# Fitting a minibinder to a helical face of ribonuclease VapC

This site on the ribonuclease VapC poses a problem of mixed chemistry. Alanine, valine and leucine side chains lie among charged and polar groups, many of them acidic, on a mostly helical surface. A binder has to cover the nonpolar patches while compensating any polar group that it deprives of water.

The target sequence is: MILDTSFVEDVSRADEDALAKADALAETGTPERLSAMTLYELYWGVGYVDRSQAERDVVDSVLETKEIYPVTPEIARKAGRIAGTIASDGRPLDDPGDGIIGATGVVHDEPVLTRNVDHFERIPGLEIDSY

The starting minibinder, 90 residues long, is: SILQMALKNAFKEKDPKIKELAYEMYDIAAKAEAAGGAKGLSDEDRKTFDEKVAELTAIIENMPADTPEEKEEKANGELVNRLLIHVGRR

Structure prediction before any mutation:
């Protein structure tokens, strides 16, 4: 299961639905992974948004304990083709990182866990989980 | 784990009373987790946990938040309290 940026942010603020989902994943022994793009987005938010040190500390704890999938050339090419095809249909992806995170899920054959289902539902071959 | 996140953030609190309450809540929340959930706690442990939650909540509500440092410490206490309540009552 690939945890997207929205899920990690919701855990960092102790969102009840996110915490309950984290418990469910732990109970079933579901592997929890991140895209390296999520690292970029989380630390971009740390630099731009006045987020509390407490929330930053939780983000750091999540990052220390999860396997991180790199953005490989294969993922980058697939993300570029997916995002370009979607944009040619008239409306680009809402967030530039969604194509990379979604392509990571497709390449690794893993679902993406997100609060923002509509951000990923146009990505072909991607399984989406929500909370 | 959510307990590990709570403990790590509790360690950063400067006020020894907040630390003491957070560690006491952590000990009971760890018992609940080991017992498969809050339903596995004794009535005594559940009552003690709820008393510590009320006491910590009251302290946090009265914390000053006039300086950036005060705002950060208050936010950290609030986060610790929410994480521990989640584990201790699920």
């Amino acid at each position: 299961m690939i945890l997207d940026t929205s899920f990690v942010e919701d855990v960092s603020r102790a969102d009840e639905d996110a915490l309950a989902k984290a418990d469910a994943l732990a109970e079933t022994g579901t592997p929890e992974r991140l895209s390296a793009m999520t690292l970029y987005e989380l630390y971009w938010g740390v630099g731009y948004v006045d987020r509390s040190q407490a929330e930053r500390d939780v983000v750091d704890s999540v990052l220390e304990t999860k396997e991180i999938y790199p953005v490989t050339p294969e993922i980058a090419r697939k993300a570029g083709r997916i995002a370009g095809t979607i944009a040619s249909d008239g409306r680009p992806l809402d967030d530039p990182g969604d194509g990379i995170i979604g392509a990571t899920g497709v390449v690794h054959d893993e679902p993406v866990l997100t609060r923002n289902v509509d951000h990923f539902e146009r990505i072909p071959g991607l399984e989406i989980d929500s909370y | 784990s959510i307990l590990q996140m709570a403990l790590k953030n509790a360690f950063k609190e400067k006020d020894p009373k907040i630390k003491e309450l957070a560690y006491e809540m952590y000990d009971i929340a760890a018992k609940a987790e080991a017992a498969g959930g809050a339903k596995g706690l004794s009535d005594e442990d559940r009552k003690t946990f709820d008393e510590k939650v009320a006491e910590l909540t009251a302290i946090i509500e009265n914390m000053p938040a006039d300086t950036p440092e005060e705002k950060e410490e208050k936010a950290n206490g609030e986060l610790v309290n929410r994480l521990l309540i989640h584990v201790g009552r699920r």

All the structures and binding effects described here come from prediction, and none has been measured. Each mutant is made from the incumbent, the best binder so far, and compared with it.

## 1. Positions 12 and 72

Changing lysine 12 to histidine in helix 1 and glutamate 72 to glutamine in helix 4 leaves the prediction about level. Lys12 forms a salt bridge with the target's Asp57, whereas histidine simply rests against that residue and Gln53. The side chain at position 72 moves from the target's Gln53 to Ser52. The new contacts may offset the lost ion pair, but the starting design remains the incumbent.

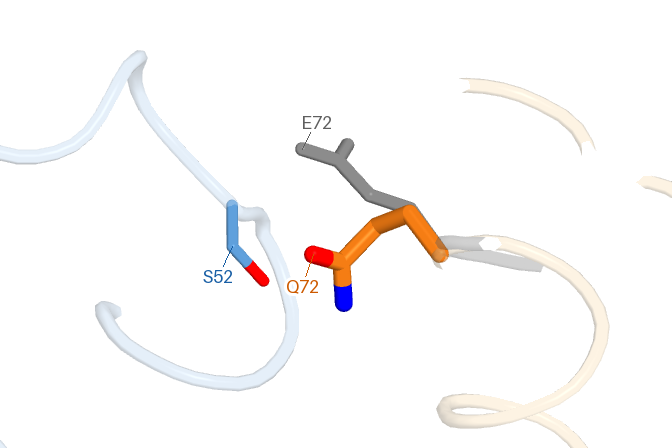
Glutamate 72 to glutamine beside the target's Ser52, with the old binder laid onto the new pose, the old side chain gray, the new one orange and the target residue blue. Here and below, any dashes link polar atoms that lie close in one sampled model; the text goes by what most predictions agree on, which may be fewer bonds.

## 2. Position 65

With alanine 65 changed to proline in a binder loop, the mutant comes out behind in the prediction. Ala65 has no steady contact with the target, yet the mutant cannot be placed reliably. Proline restricts the backbone and may disturb a loop that helps position helix 4.

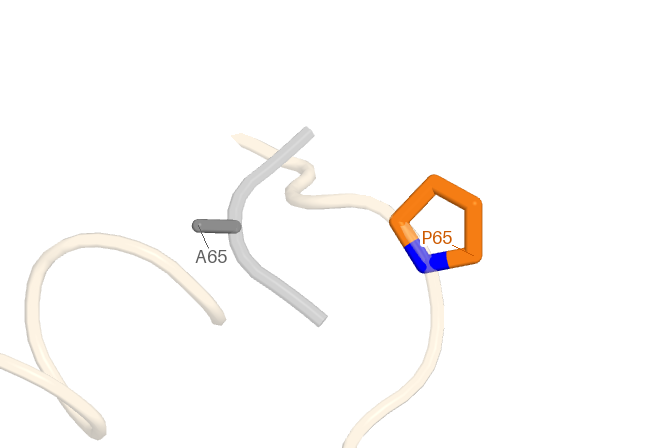
Alanine 65 to proline, with the mutant laid onto the earlier pose and no target residue close enough to draw.

## 3. Positions 9 and 46

Asparagine 9 to glutamine in helix 1, together with arginine 46 to lysine in helix 3, comes out ahead in the prediction. Asn9 hydrogen-bonds to the backbone of the target's Ala54, while the longer glutamine lies against Ala54 and Val58. The binder's Asn76 gains hydrogen bonds to the target's Ser52 and Ala54 backbone, and Leu79 gains contact with the target's Glu55.

Position 46 makes no lasting contact in either form, so Gln9 is the likelier cause, although neither substitution is tested alone. Both carry forward.

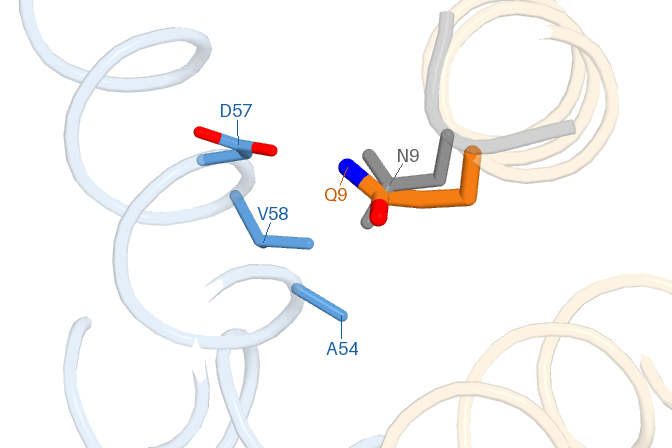
Asparagine 9 to glutamine, with the target's Ala54, Asp57 and Val58.

## 4. Position 83

Changing leucine 83 to methionine in helix 4 puts the mutant ahead in the prediction, and it becomes the incumbent. Leucine sits against the target's Ala14 and Leu19, whereas methionine only grazes Ala14. Elsewhere, Met5 gains contact with the target's Ser61 and Glu72 with its Gln53, while Gln9 leaves the target's Ala54 and Asn76 loses both new hydrogen bonds. A flexible, unbranched side chain may let the helices settle differently, but the contacts do not clearly explain the gain.

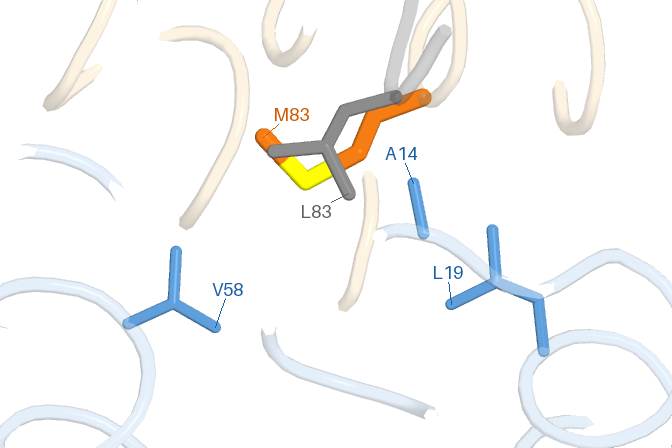
Leucine 83 to methionine, with the target's Ala14, Leu19 and Val58.

## 5. Positions 73 and 79

Two substitutions in helix 4, glutamate 73 to glutamine and leucine 79 to isoleucine, come out ahead in the prediction, and both are kept. Leu79 touches the target's Arg13, Ala14 and Ala54. Isoleucine lies against Ala54 and Glu55 instead, and the binder's Met83 settles onto Ala14.

Branching nearer the backbone may suit this patch. Position 73 has no steady contact, but removing its negative charge could also help near an acidic surface, so the credit cannot be divided.

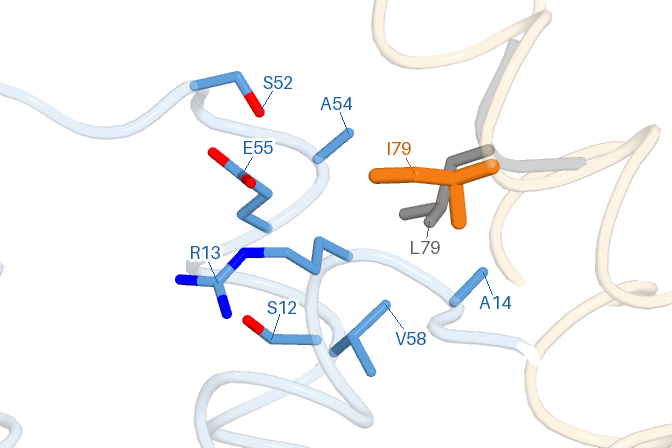
Leucine 79 to isoleucine, with target residues including Arg13, Ala14, Ala54 and Glu55.

## 6. Positions 12 and 82

Lysine 12 to glutamate, paired with arginine 82 to glutamate in helix 4, falls far behind in the prediction. In the incumbent, Lys12 pairs with the target's Asp57, and Arg82 donates a hydrogen bond to the target's Arg13 backbone while resting on its Ala14. The mutant has no dependable binding geometry. Glutamate would be expected to repel Asp57 and cannot replace arginine as a donor, so either reversal could be responsible.

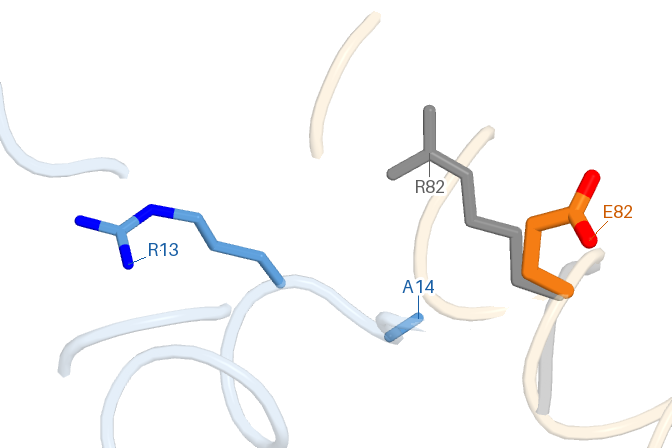
Arginine 82 to glutamate, with the target's Arg13 and Ala14.

## 7. Positions 79 and 90

The mutant combining isoleucine 79 to phenylalanine with arginine 90 to asparagine comes out far behind in the prediction. Its placement on the target is uncertain. An aromatic ring may be too bulky where Ile79 meets the target's Ala54 and Glu55. At the binder's C-terminus, a short, neutral asparagine cannot reproduce the salt bridge from Arg90 to the target's Asp23. Either loss, or both, may matter.

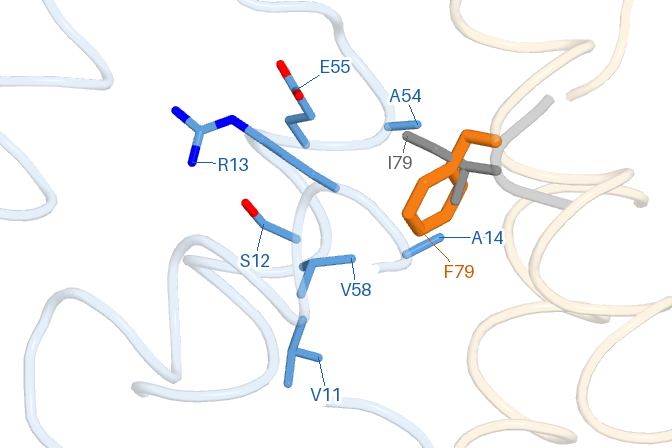
Isoleucine 79 to phenylalanine, with target residues including Ala14, Ala54, Glu55 and Val58.

## 8. Position 8

Changing lysine 8 to leucine in helix 1 leaves the mutant far behind in the prediction. Lysine hydrogen-bonds to the target's Ser61 and forms a salt bridge with its Glu64, while leucine merely brushes Ser61. Gln9 regains the target's Ala54, and Met83 loses its contact with the target's Ala14. A bulky hydrocarbon may shield polar groups here from water while offering them no partner.

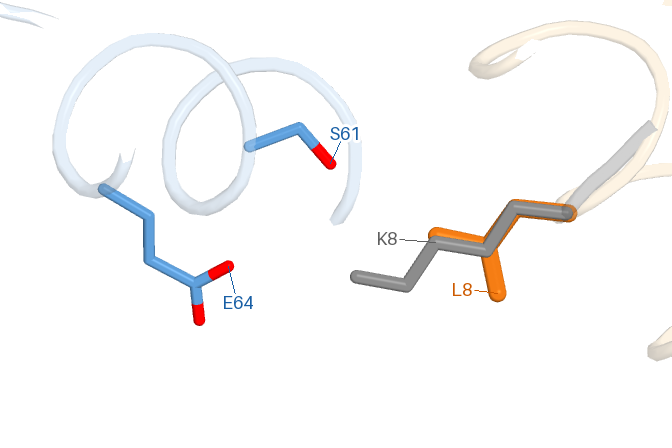
Lysine 8 to leucine, with the target's Ser61 and Glu64.

## 9. Position 8 again

Lysine 8 to arginine comes out about even in the prediction. Arginine makes the same hydrogen bond to the target's Ser61 and the same salt bridge with its Glu64, which suggests that either long cation serves. The incumbent keeps lysine.

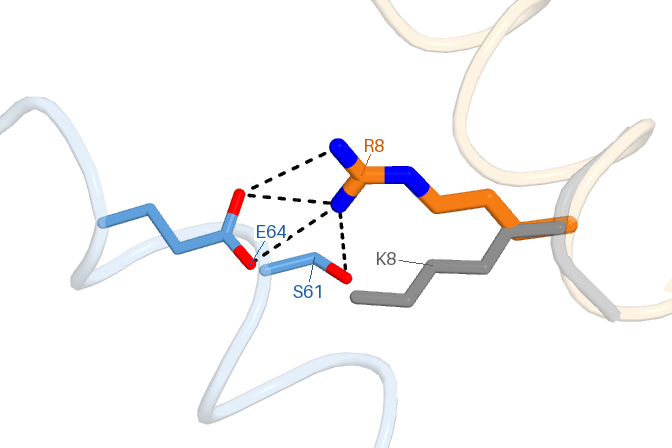
Lysine 8 to arginine, with the target's Ser61 and Glu64.

## 10. Positions 8 and 72

When lysine 8 to glycine accompanies glutamate 72 to leucine, the prediction is roughly a tie, and neither is kept. Glycine gives up both of lysine's polar contacts. Glu72 lies against the target's Ser52 and Gln53, hydrogen-bonding to the latter's backbone, whereas leucine meets the target's Asp50 and Arg51. The contacts of the binder's Met5, Gln9, Asn76 and Met83 also change.

The salt bridge at position 8 is therefore dispensable in this setting. The new packing may compensate for it, or the earlier penalty for Leu8 may reflect the presence of leucine more than the absence of lysine.

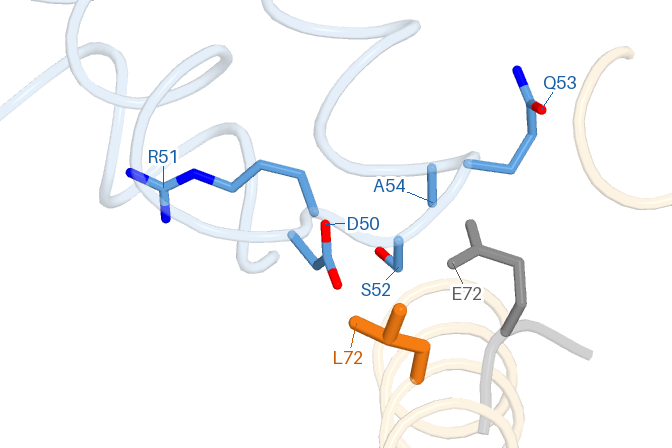
Glutamate 72 to leucine, with the target's Asp50, Arg51, Ser52, Gln53 and Ala54.

## 11. Position 9

Glutamine 9 to histidine drops the mutant far behind in the prediction. In this incumbent, Gln9 rests on the target's Asp57, while histidine contacts the target's Ala54 and hydrogen-bonds to its backbone. The contacts alone do not explain so large a loss. Asn9 made the same kind of bond, however, so glutamine's reach and flexibility may count for more.

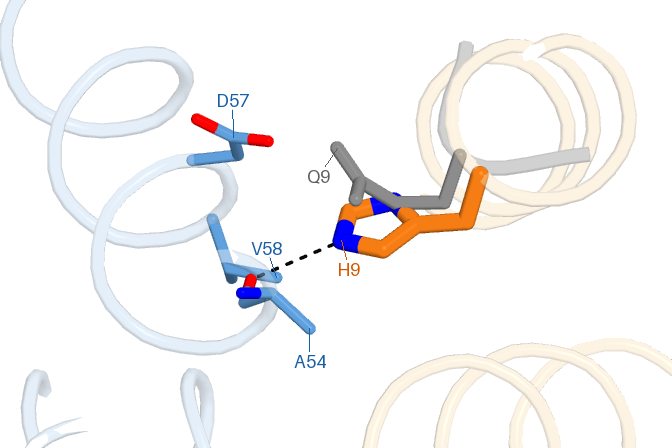
Glutamine 9 to histidine, with the target's Ala54, Asp57 and Val58.

## 12. Positions 72 and 79

Glutamate 72 to threonine and isoleucine 79 to serine together come out far behind in the prediction. No reliable complex emerges. The original side chains cover the target from Ser52 to Glu55, and two short hydroxyl-bearing replacements probably leave that stretch poorly covered. Their separate effects are unknown.

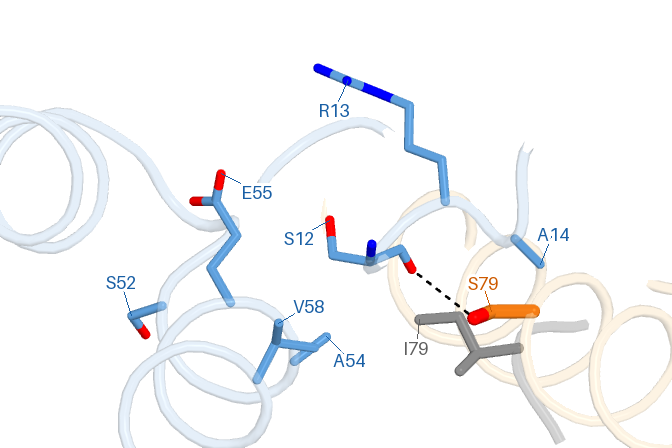
Isoleucine 79 to serine, with target residues including Ser52, Ala54, Glu55 and Val58.

## 13. Position 15

Changing aspartate 15 to asparagine, in the loop after helix 1, moves the mutant ahead in the prediction and makes it the incumbent. Neither residue touches the target steadily, but Gln9 gains contact with the target's Val58. The benefit is presumably indirect, perhaps a subtle shift of the helix or less repulsion from the acidic site.

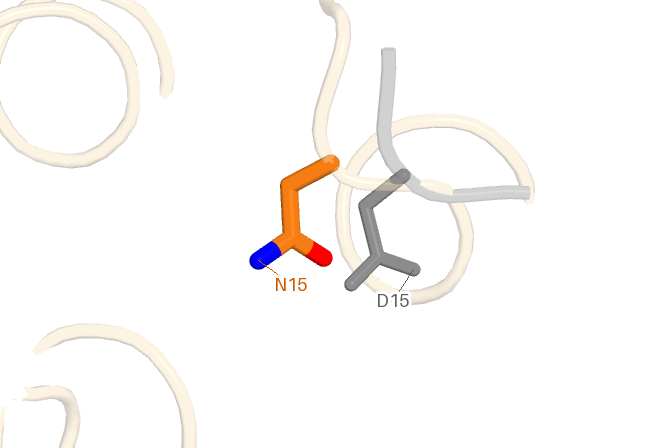
Aspartate 15 to asparagine, with no target residue close enough to draw.

## 14. Position 81

Asparagine 81 to leucine in helix 4 comes out behind in the prediction. Neither side chain has a steady partner on the target, so the contacts leave this result unexplained.

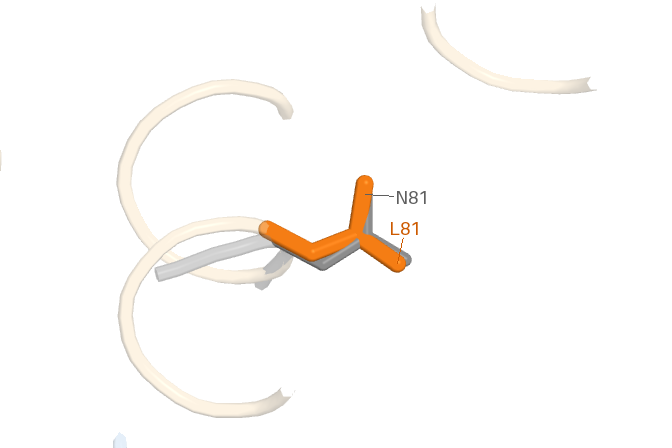
Asparagine 81 to leucine, with no target residue near enough to show.

## 15. Position 63

With methionine 63 changed to leucine in a loop, the mutant falls behind in the prediction. Neither residue engages the target, but Lys8 loses its hydrogen bond to the target's Ser61. A change in the binder's own packing may be reaching the interface.

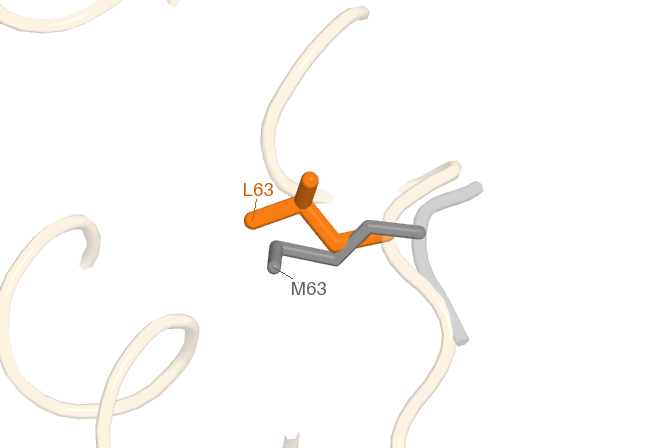
Methionine 63 to leucine, with no target residue within drawing range.

## 16. Positions 4 and 81

Glutamine 4 to lysine in helix 1, combined with asparagine 81 to leucine, comes out behind in the prediction. Neither position contacts the target steadily before or after, though Gln9 loses the target's Val58. Leu81 is unfavorable alone and may account for the result, leaving the effect of Lys4 unclear.

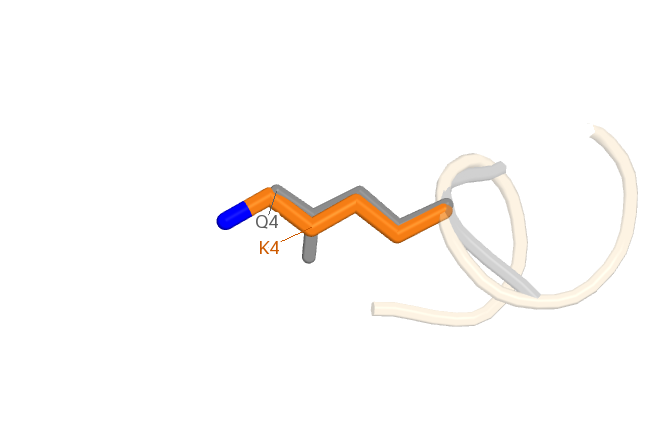
Glutamine 4 to lysine, with no target residue close enough to draw.

## What the site asks of a binder

The best design overall is mutant 13, which comes out far ahead of the start in the prediction and has a confidently modelled interface. It carries Gln9, Asn15, Lys46, Gln73, Ile79 and Met83.

Its sequence is: SILQMALKQAFKEKNPKIKELAYEMYDIAAKAEAAGGAKGLSDEDKKTFDEKVAELTAIIENMPADTPEEKEQKANGEIVNRMLIHVGRR

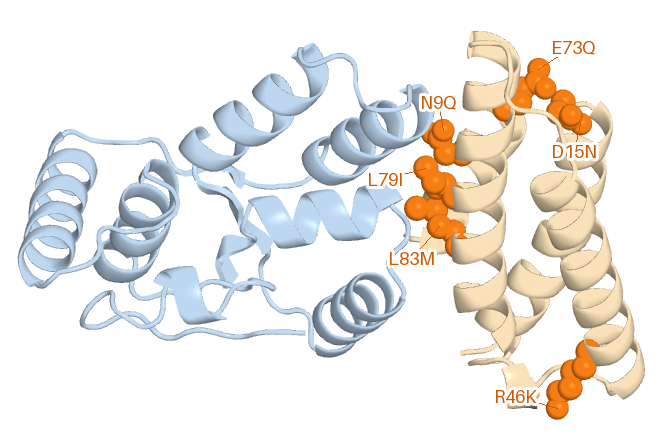
The whole final complex, with the target pale blue, the binder pale orange and the side chains that differ from the start as orange spheres.

The predictions favor an interface built on helices 1 and 4, with medium-sized nonpolar side chains. Ile2 meets the target's Leu19, Met5 its Ser61, Ile79 its Ala54 and Glu55, and Met83 its Val58. Gln9 also covers Val58, and Asn76 adds to the cover of Ala54.

They also favor cations opposite the target's acids: lysine or arginine at position 8 for Glu64, Lys12 for Asp57, and Arg90 for Asp23, which also hydrogen-bonds to the binder's His86. Arg82 bonds to the target's backbone at Arg13, and Glu72 does so at Gln53 and Ala54, although position 72 accepts glutamine or leucine in paired substitutions. Away from direct contact, neutral asparagine is preferred to aspartate at position 15.

In the binder, the predictions argue against leucine at positions 8, 63 and 81, histidine at 9 and proline at 65. With less certainty, because the evidence comes from paired substitutions, they also disfavor acids at 12 and 82, loss of the cation at 90, and an aromatic or small polar side chain at 79.